How does a protein grip a surface that mixes negative charge with exposed hydrocarbon? Carboxylates are costly to take out of water without a polar partner, whereas nonpolar side chains favor burial. This site, on a DUF2845 domain-containing protein from Pseudomonadaceae, presents both along a short helix and its neighboring loops and strands.

Target sequence: MQLTRNAVTLLVTAVLAVINTSAYASMRCSNGIISEGDSTLVVLDKCGEPASSQTIPPVIGANGLPQNNSVTIENWVYGPDNGASRYLKFIDGKLVKIETRR

The binder is a 121-residue nanobody, which starts as: QLQLVESGGGLVQAGGSMRLSCAASGTLSLYSVGWHRQAPGKQRELVARIIGDITGYDDSVKGRFTISRDNTKNTVYLQMNSLKVEDTAVYYCAARERTTGIGFEPLPDYWGQGTQVTVSS

Here is the predicted structure of the unmutated complex.
Amino acid sequence: MQLTRNAVTLLVTAVLAVINTSAYASMRCSNGIISEGDSTLVVLDKCGEPASSQTIPPVIGANGLPQNNSVTIENWVYGPDNGASRYLKFIDGKLVKIETRR
Amino acid sequence: QLQLVESGGGLVQAGGSMRLSCAASGTLSLYSVGWHRQAPGKQRELVARIIGDITGYDDSVKGRFTISRDNTKNTVYLQMNSLKVEDTAVYYCAARERTTGIGFEPLPDYWGQGTQVTVSS
Repeated sequence: MQLTRNAVTLLVTAVLAVINTSAYASMRCSNGIISEGDSTLVVLDKCGEPASSQTIPPVIGANGLPQNNSVTIENWVYGPDNGASRYLKFIDGKLVKIETRR
Repeated sequence: QLQLVESGGGLVQAGGSMRLSCAASGTLSLYSVGWHRQAPGKQRELVARIIGDITGYDDSVKGRFTISRDNTKNTVYLQMNSLKVEDTAVYYCAARERTTGIGFEPLPDYWGQGTQVTVSS
């Protein structure tokens, strides 16, 4: 009984760790691989100039001042390449999402 | 062949500010321009880059350094604020032909000769 509970506990922990380690999206560029967490500098260096970019400034509250925890969002698009485009989202200069659309 | 000349380096006290300039023989807006630095005994590292209107920064300088381009003066700047002793290095301007999209082959950089920045405590 004790050994079987410990074995189940270890298996659940290992499965959760494997799932978490594979959660980050990545993208191959000509100068290397980029991943979530990479800075705009790393992405520019590895992938070059995006086809388009958009910056969404922080949200302004009713009092005319920036809201607490307001962030800068950048949306960059790479491609199309082989019929696919890559949509990159940055929050405060850190890559948080890579989405491929055909 | 693109020629690059850095200027604006020198001695500054910690907490101070300094602006570096990179002037070129060719039209800099046609290039991806980066600032690199090399501290004694360390490898050269990219700290900031500008392509068109898009900029990127290394975490060690983000919020303190600003890269910009003035097309009328054909010059790229690195504004360095809140300088630290750890920022002491030779700073190099480098330019790479500007490309769009993914899947292109890497292009070589053209390098300036460097300008010394020394931050004293």

All structures and outcomes here are computed, and none comes from an experiment. Numbering is sequential along each chain and follows no antibody scheme. Each swap changes a binder residue in the running best, initially the starting design.

## Mutant 1: p.Arg98Asn

Binder Arg98, in CDR3, forms a salt bridge with target Glu49. How does p.Arg98Asn change affinity?

Result: It is predicted to lower it. Asn98 hardly reaches Glu49, and the likely cost is the lost charge pairing, which a short, neutral amide cannot supply.

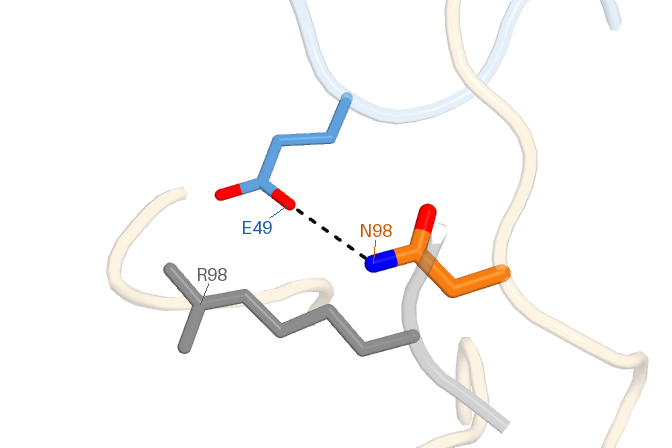
The p.Arg98Asn swap beside target Glu49, with the old side chain gray, the new one orange and the target residue blue. Throughout, dashed lines are the polar contacts of just the one model drawn; the text goes by what most predictions agree on, which may be fewer bonds.

## Mutant 2: p.Phe104Ile

Binder Phe104, in CDR3, hydrogen bonds through its backbone to target Ser30. With p.Phe104Ile, does the binder hold on more firmly?

Result: No, its predicted hold is about as firm as before, and Phe104 stays. Ile104 keeps the backbone bond, suggesting that the aromatic ring offers nothing special here.

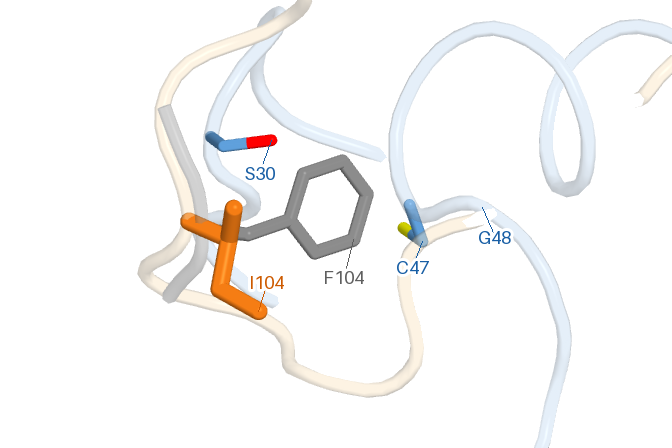
The p.Phe104Ile swap with target Ser30, Cys47 and Gly48.

## Mutant 3: p.Ile51His

Binder Ile51, in CDR2, rests against target Leu44, Gly48 and Glu49. If you try p.Ile51His, what outcome do you anticipate?

Result: A decline in predicted binding. The mutant cannot be placed reliably on the target, so its contacts are unknown. A polar ring may be a poor substitute for hydrocarbon beside Leu44.

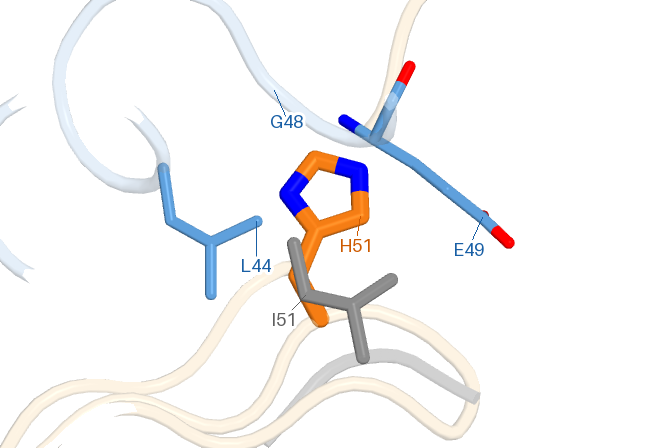
The p.Ile51His swap with target Leu44, Gly48 and Glu49.

## Mutant 4: p.Phe104Gly

Binder Phe104 still makes its backbone bond to target Ser30. Is p.Phe104Gly, which removes the side chain, a stronger or weaker binder than the running best?

Result: Stronger, as modelled, and it becomes the running best. Gly104 only grazes Ser30, but target Asn31 gains a contact with binder Arg96 and a hydrogen bond with the backbone of binder Leu107. Glycine may let the loop settle in a way that neither phenylalanine nor isoleucine allows.

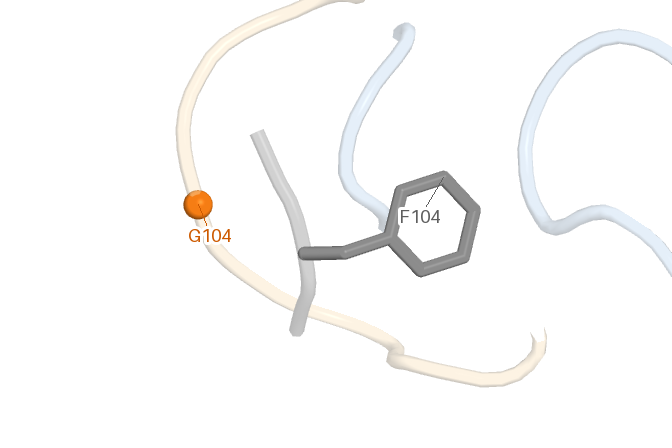
The p.Phe104Gly swap, with the old binder superimposed on the new pose.

## Mutant 5: p.Arg49Tyr

Binder Arg49, in CDR2, lies against target Leu44 and Asp45 and forms a salt bridge with the latter. Does p.Arg49Tyr outperform the running best?

Result: No, it is predicted to underperform. Tyr49 touches both helix residues but makes no salt bridge. Binder Ile51 also loses contact with target Leu44, and binder Ile102 with target Cys29. Covering Asp45 without balancing its charge is probably unfavorable.

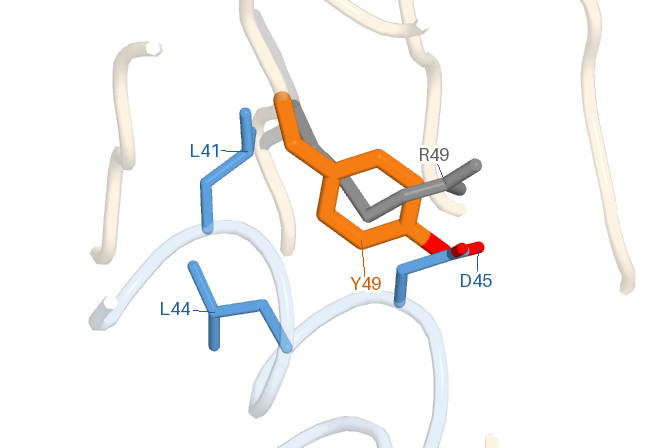
The p.Arg49Tyr swap with target Leu41, Leu44 and Asp45.

## Mutant 6: p.Glu97Pro

Binder Glu97, in CDR3, makes no lasting contact with the target. How does p.Glu97Pro change affinity?

Result: Predicted affinity rises, and Pro97 joins Gly104 in the running best. The contacts do not explain why: proline also makes no lasting contact, while binder Arg96 parts from target Asn31 and binder Ile102 from target Cys29. Proline may stiffen the loop, or removing a negative charge near an acidic surface may help.

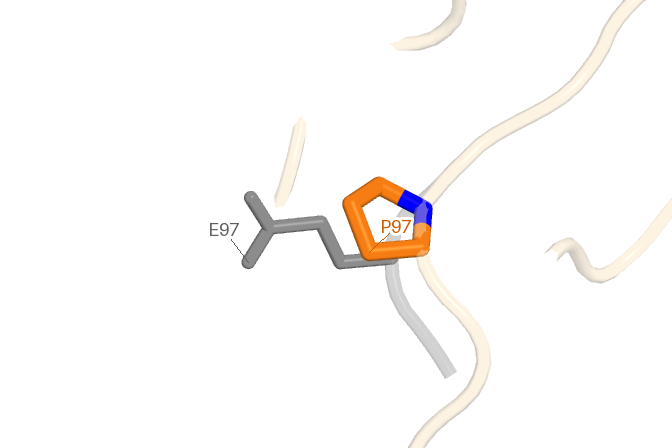
The p.Glu97Pro swap, with no target residue near enough to draw.

## Mutant 7: p.Arg98Asn

In the loop that now carries Pro97 and Gly104, binder Arg98 still pairs with target Glu49. Does p.Arg98Asn give a firmer hold in this setting?

Result: No, the predicted hold is far less firm. Asn98 now hydrogen bonds to Glu49, but a neutral hydrogen bond apparently cannot replace the salt bridge.

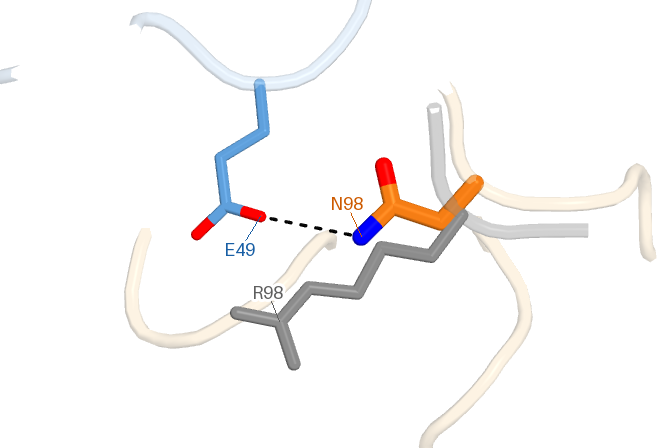
The p.Arg98Asn swap with target Glu49.

## Mutant 8: p.Arg98Leu

Binder Arg98 reaches target Glu49 with a charged tip on a hydrocarbon stem. What do you anticipate from p.Arg98Leu, which offers hydrocarbon alone?

Result: A steep decline in predicted binding, with no trustworthy structure from which to read contacts. Together with the asparagine mutants, this points to a need for arginine's charge and reach.

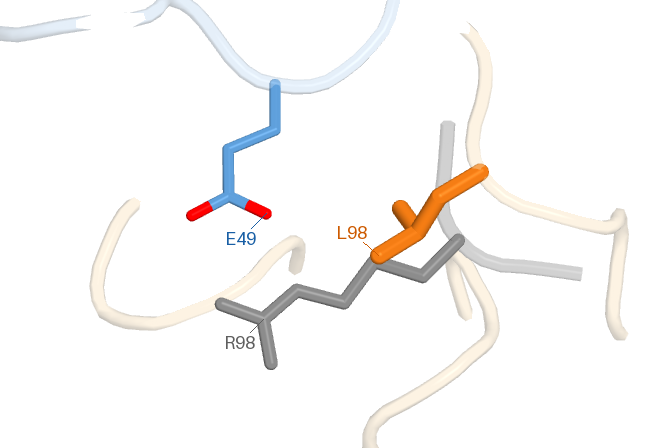
The p.Arg98Leu swap with target Glu49.

## Mutant 9: p.Thr100Tyr

Binder Thr100, in CDR3, lightly brushes target Glu49 and Tyr78. Is p.Thr100Tyr stronger or weaker than the running best?

Result: Weaker, by prediction. Tyr100 only skims target Cys47, Glu49 and Tyr78. The ring seems to add bulk without finding a surface to settle on.

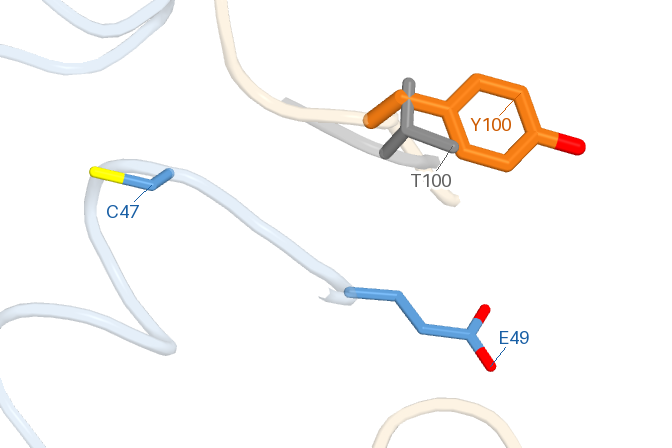
The p.Thr100Tyr swap with target Cys47 and Glu49.

## Mutant 10: p.Gly56Trp

Binder Gly56, in CDR2, makes glancing contact with Thr40, Leu41 and Leu44 on the target helix. Does p.Gly56Trp outperform the running best?

Result: No, its computed binding is far worse, and its placement on the target is uncertain. The helix face is largely nonpolar, but an indole ring probably needs more room than is available.

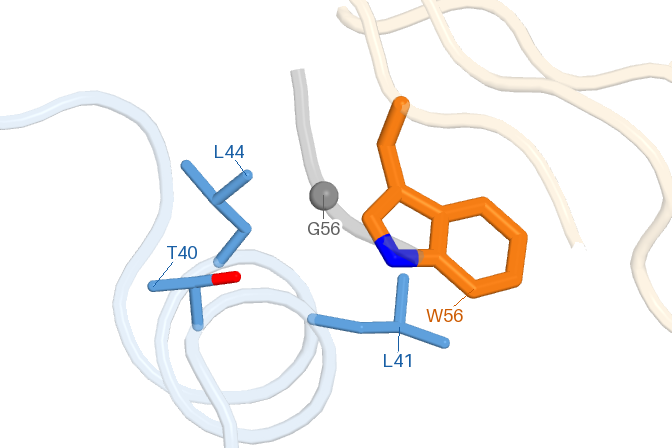
The p.Gly56Trp swap with target Thr40, Leu41 and Leu44.

## Mutant 11: p.Gly56His

Binder Gly56 remains just within reach of target Thr40, Leu41 and Leu44. How does the single ring of p.Gly56His change affinity?

Result: It sharply lowers predicted affinity. His56 presses on all three residues and on target Trp76. Elsewhere, binder Ile51, Ile54 and Ile102 lose contact with target Gly48, Leu44 and Asp81, respectively. The ring may act as a wedge, making its own contacts while disturbing others.

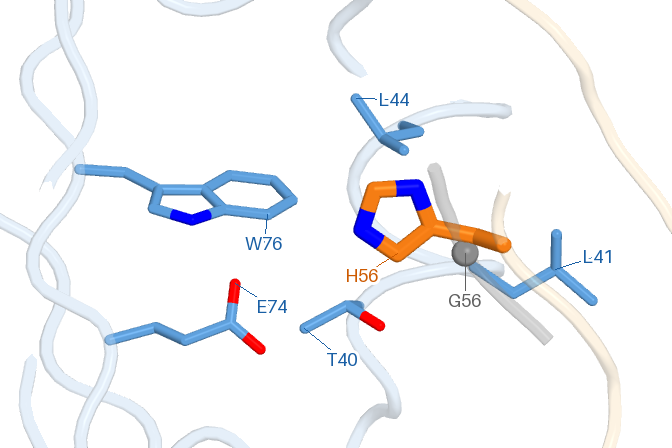
The p.Gly56His swap with target Thr40, Leu41, Leu44, Glu74 and Trp76.

## Mutant 12: p.Gly56Leu

Binder Gly56 skims a threonine and two leucines on the target. With the nonpolar side chain of p.Gly56Leu, does the binder hold on more firmly?

Result: No, it is predicted to hold far less firmly. Leu56 lies against target Thr40, Leu41, Leu44 and Trp76, so contacts alone do not explain the drop. Leucine suits this surface chemically, which leaves its size as the likely problem.

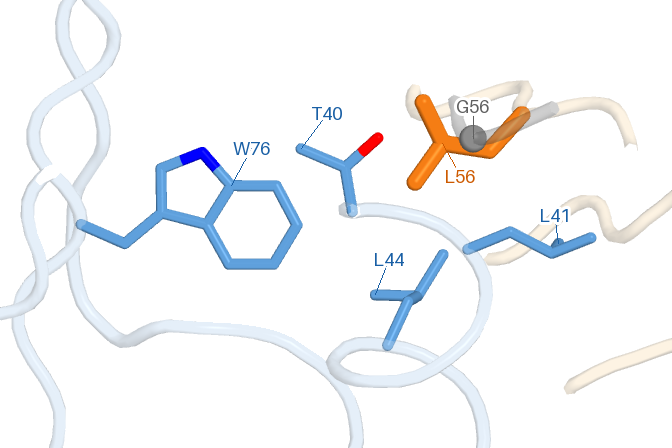
The p.Gly56Leu swap with target Thr40, Leu41, Leu44 and Trp76.

## Mutant 13: p.Thr100Leu

Binder Thr100 has only faint contact with target Glu49 and Tyr78. If you try p.Thr100Leu, what do you expect?

Result: A decline in modelled binding. Leu100 leans on Glu49, and the bond between the backbones of binder Thr99 and target Glu49 disappears. As with tyrosine, a larger, greasier residue seems to suit this acidic spot less well than threonine.

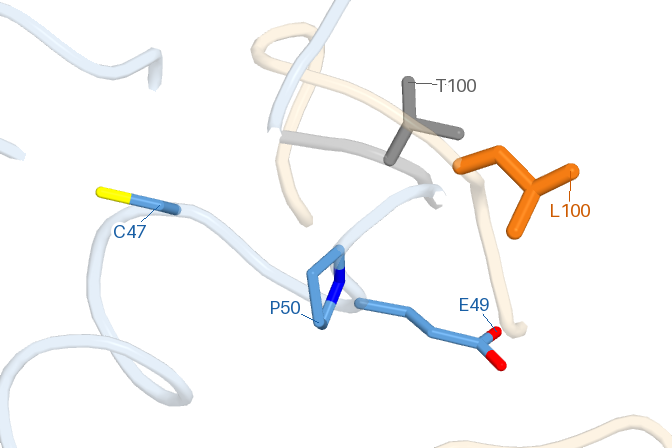
The p.Thr100Leu swap with target Cys47, Glu49 and Pro50.

## Mutant 14: p.Gly56Ala

Binder Gly56 still grazes target Thr40, Leu41 and Leu44. Is p.Gly56Ala a stronger or weaker binder than the running best?

Result: Stronger, as predicted, and Ala56 is carried forward with Pro97 and Gly104. It nestles against Thr40 and Leu41. A methyl group appears to fill a shallow gap that tryptophan, histidine and leucine overfill.

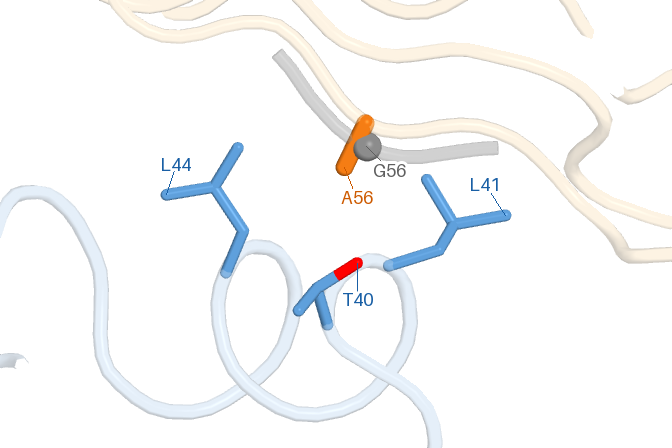
The p.Gly56Ala swap with target Thr40, Leu41 and Leu44.

## Mutant 15: p.Arg96Thr

Binder Arg96, in CDR3, forms a salt bridge with target Asp45 and hydrogen bonds to its backbone. Does p.Arg96Thr outperform the running best?

Result: No, it is predicted to underperform by a wide margin. Thr96 has no stable contact with the target, and the interface shifts. Binder Leu46, Ile54 and Thr99 lose their links to target Asp45, Leu44 and Glu49, respectively. New links from binder Ile54, Gly103 and Gly104 to target Ser53, Ser30 and Cys47 do not compensate. Arg96 probably anchors the binder's position on the helix.

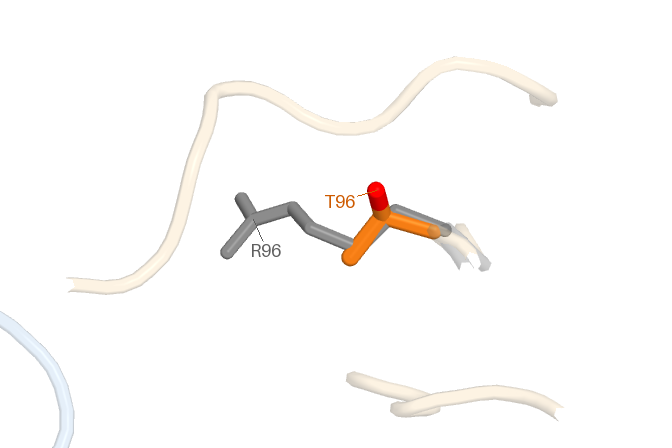
The p.Arg96Thr swap, with the old binder superimposed on the new pose.

## Mutant 16: p.Thr99Arg

The backbone of binder Thr99, in CDR3, hydrogen bonds to that of target Glu49. How does p.Thr99Arg change affinity?

Result: Predicted affinity is essentially unchanged, and Thr99 stays. In place of that bond, Arg99 makes only slight contact with target Ser30, Cys47, Gly48 and Glu49. An extra positive charge seems to bring no net benefit here without a salt bridge.

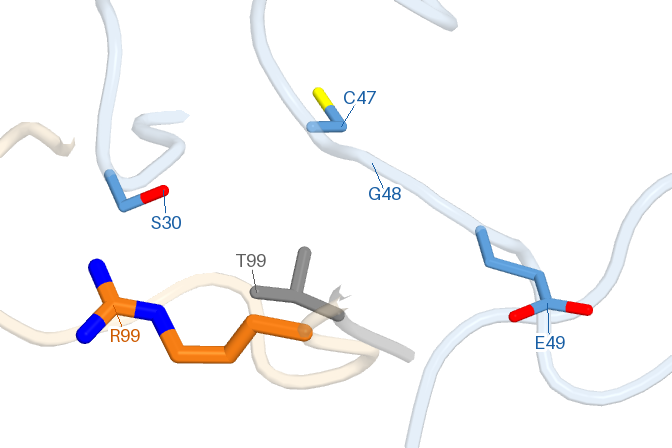
The p.Thr99Arg swap with target Ser30, Cys47, Gly48 and Glu49.

## Mutant 17: p.Glu105Gly

Binder Glu105, in CDR3, scarcely meets target Ser30. With p.Glu105Gly, does the binder hold on more firmly?

Result: No, the computed hold is about the same, and Glu105 stays. Gly105 merely brushes target Ser30 and Asn31, so this position probably contributes little with either residue.

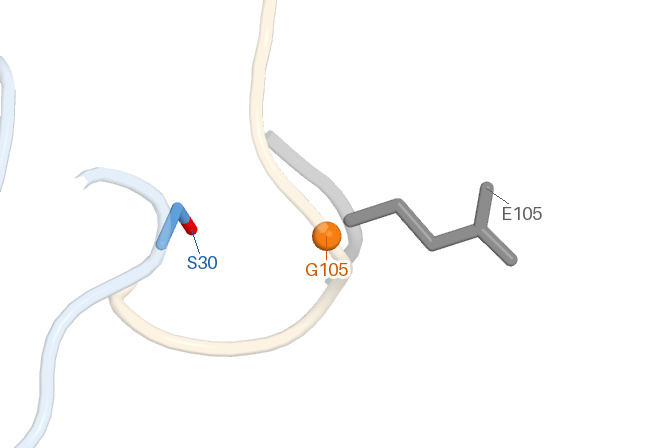
The p.Glu105Gly swap with target Ser30.

## What this target wants

The overall best is p.Gly56Ala + p.Glu97Pro + p.Phe104Gly. It is predicted to bind far better than the start, with a confidently modelled interface.

Final sequence: QLQLVESGGGLVQAGGSMRLSCAASGTLSLYSVGWHRQAPGKQRELVARIIGDITAYDDSVKGRFTISRDNTKNTVYLQMNSLKVEDTAVYYCAARPRTTGIGGEPLPDYWGQGTQVTVSS

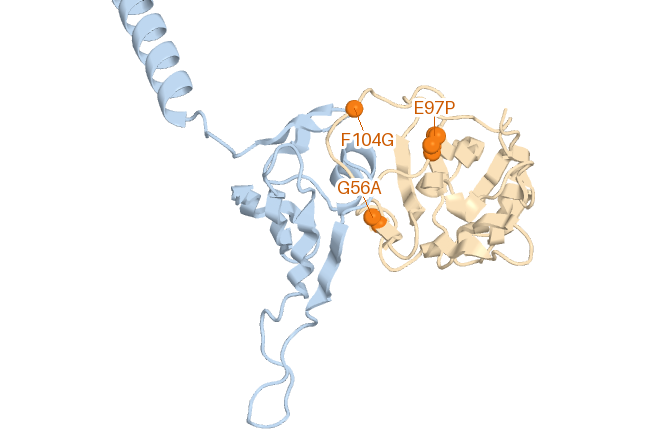
The whole final complex, with the target pale blue, the binder pale orange and the side chains that differ from the start as orange spheres.

The predictions favor arginines that pair directly with the target's acids: binder Arg49 and Arg96 with target Asp45, and binder Arg98 with target Glu49. Every neutral replacement tried at these positions fares worse.

Nonpolar side chains accompany these pairs. Binder Leu46, Ile51 and Ile54 cover the area around target Leu41, Leu44 and Trp76, while binder Ile102 meets target Met27, Cys29, Tyr78, Asp81 and Arg86. Binder Asp59 adds a salt bridge with target Lys94. Of these binder residues only Ile51 is varied, and it is preferred to histidine.

Elsewhere in the binder, the predictions favor alanine at 56, threonine at 100, proline at 97 and glycine at 104, the last two possibly through their effect on the shape of CDR3. They disfavor removing the paired arginines, putting a polar ring at 51, and adding bulky side chains at 56 or 100, even when those touch more of the target.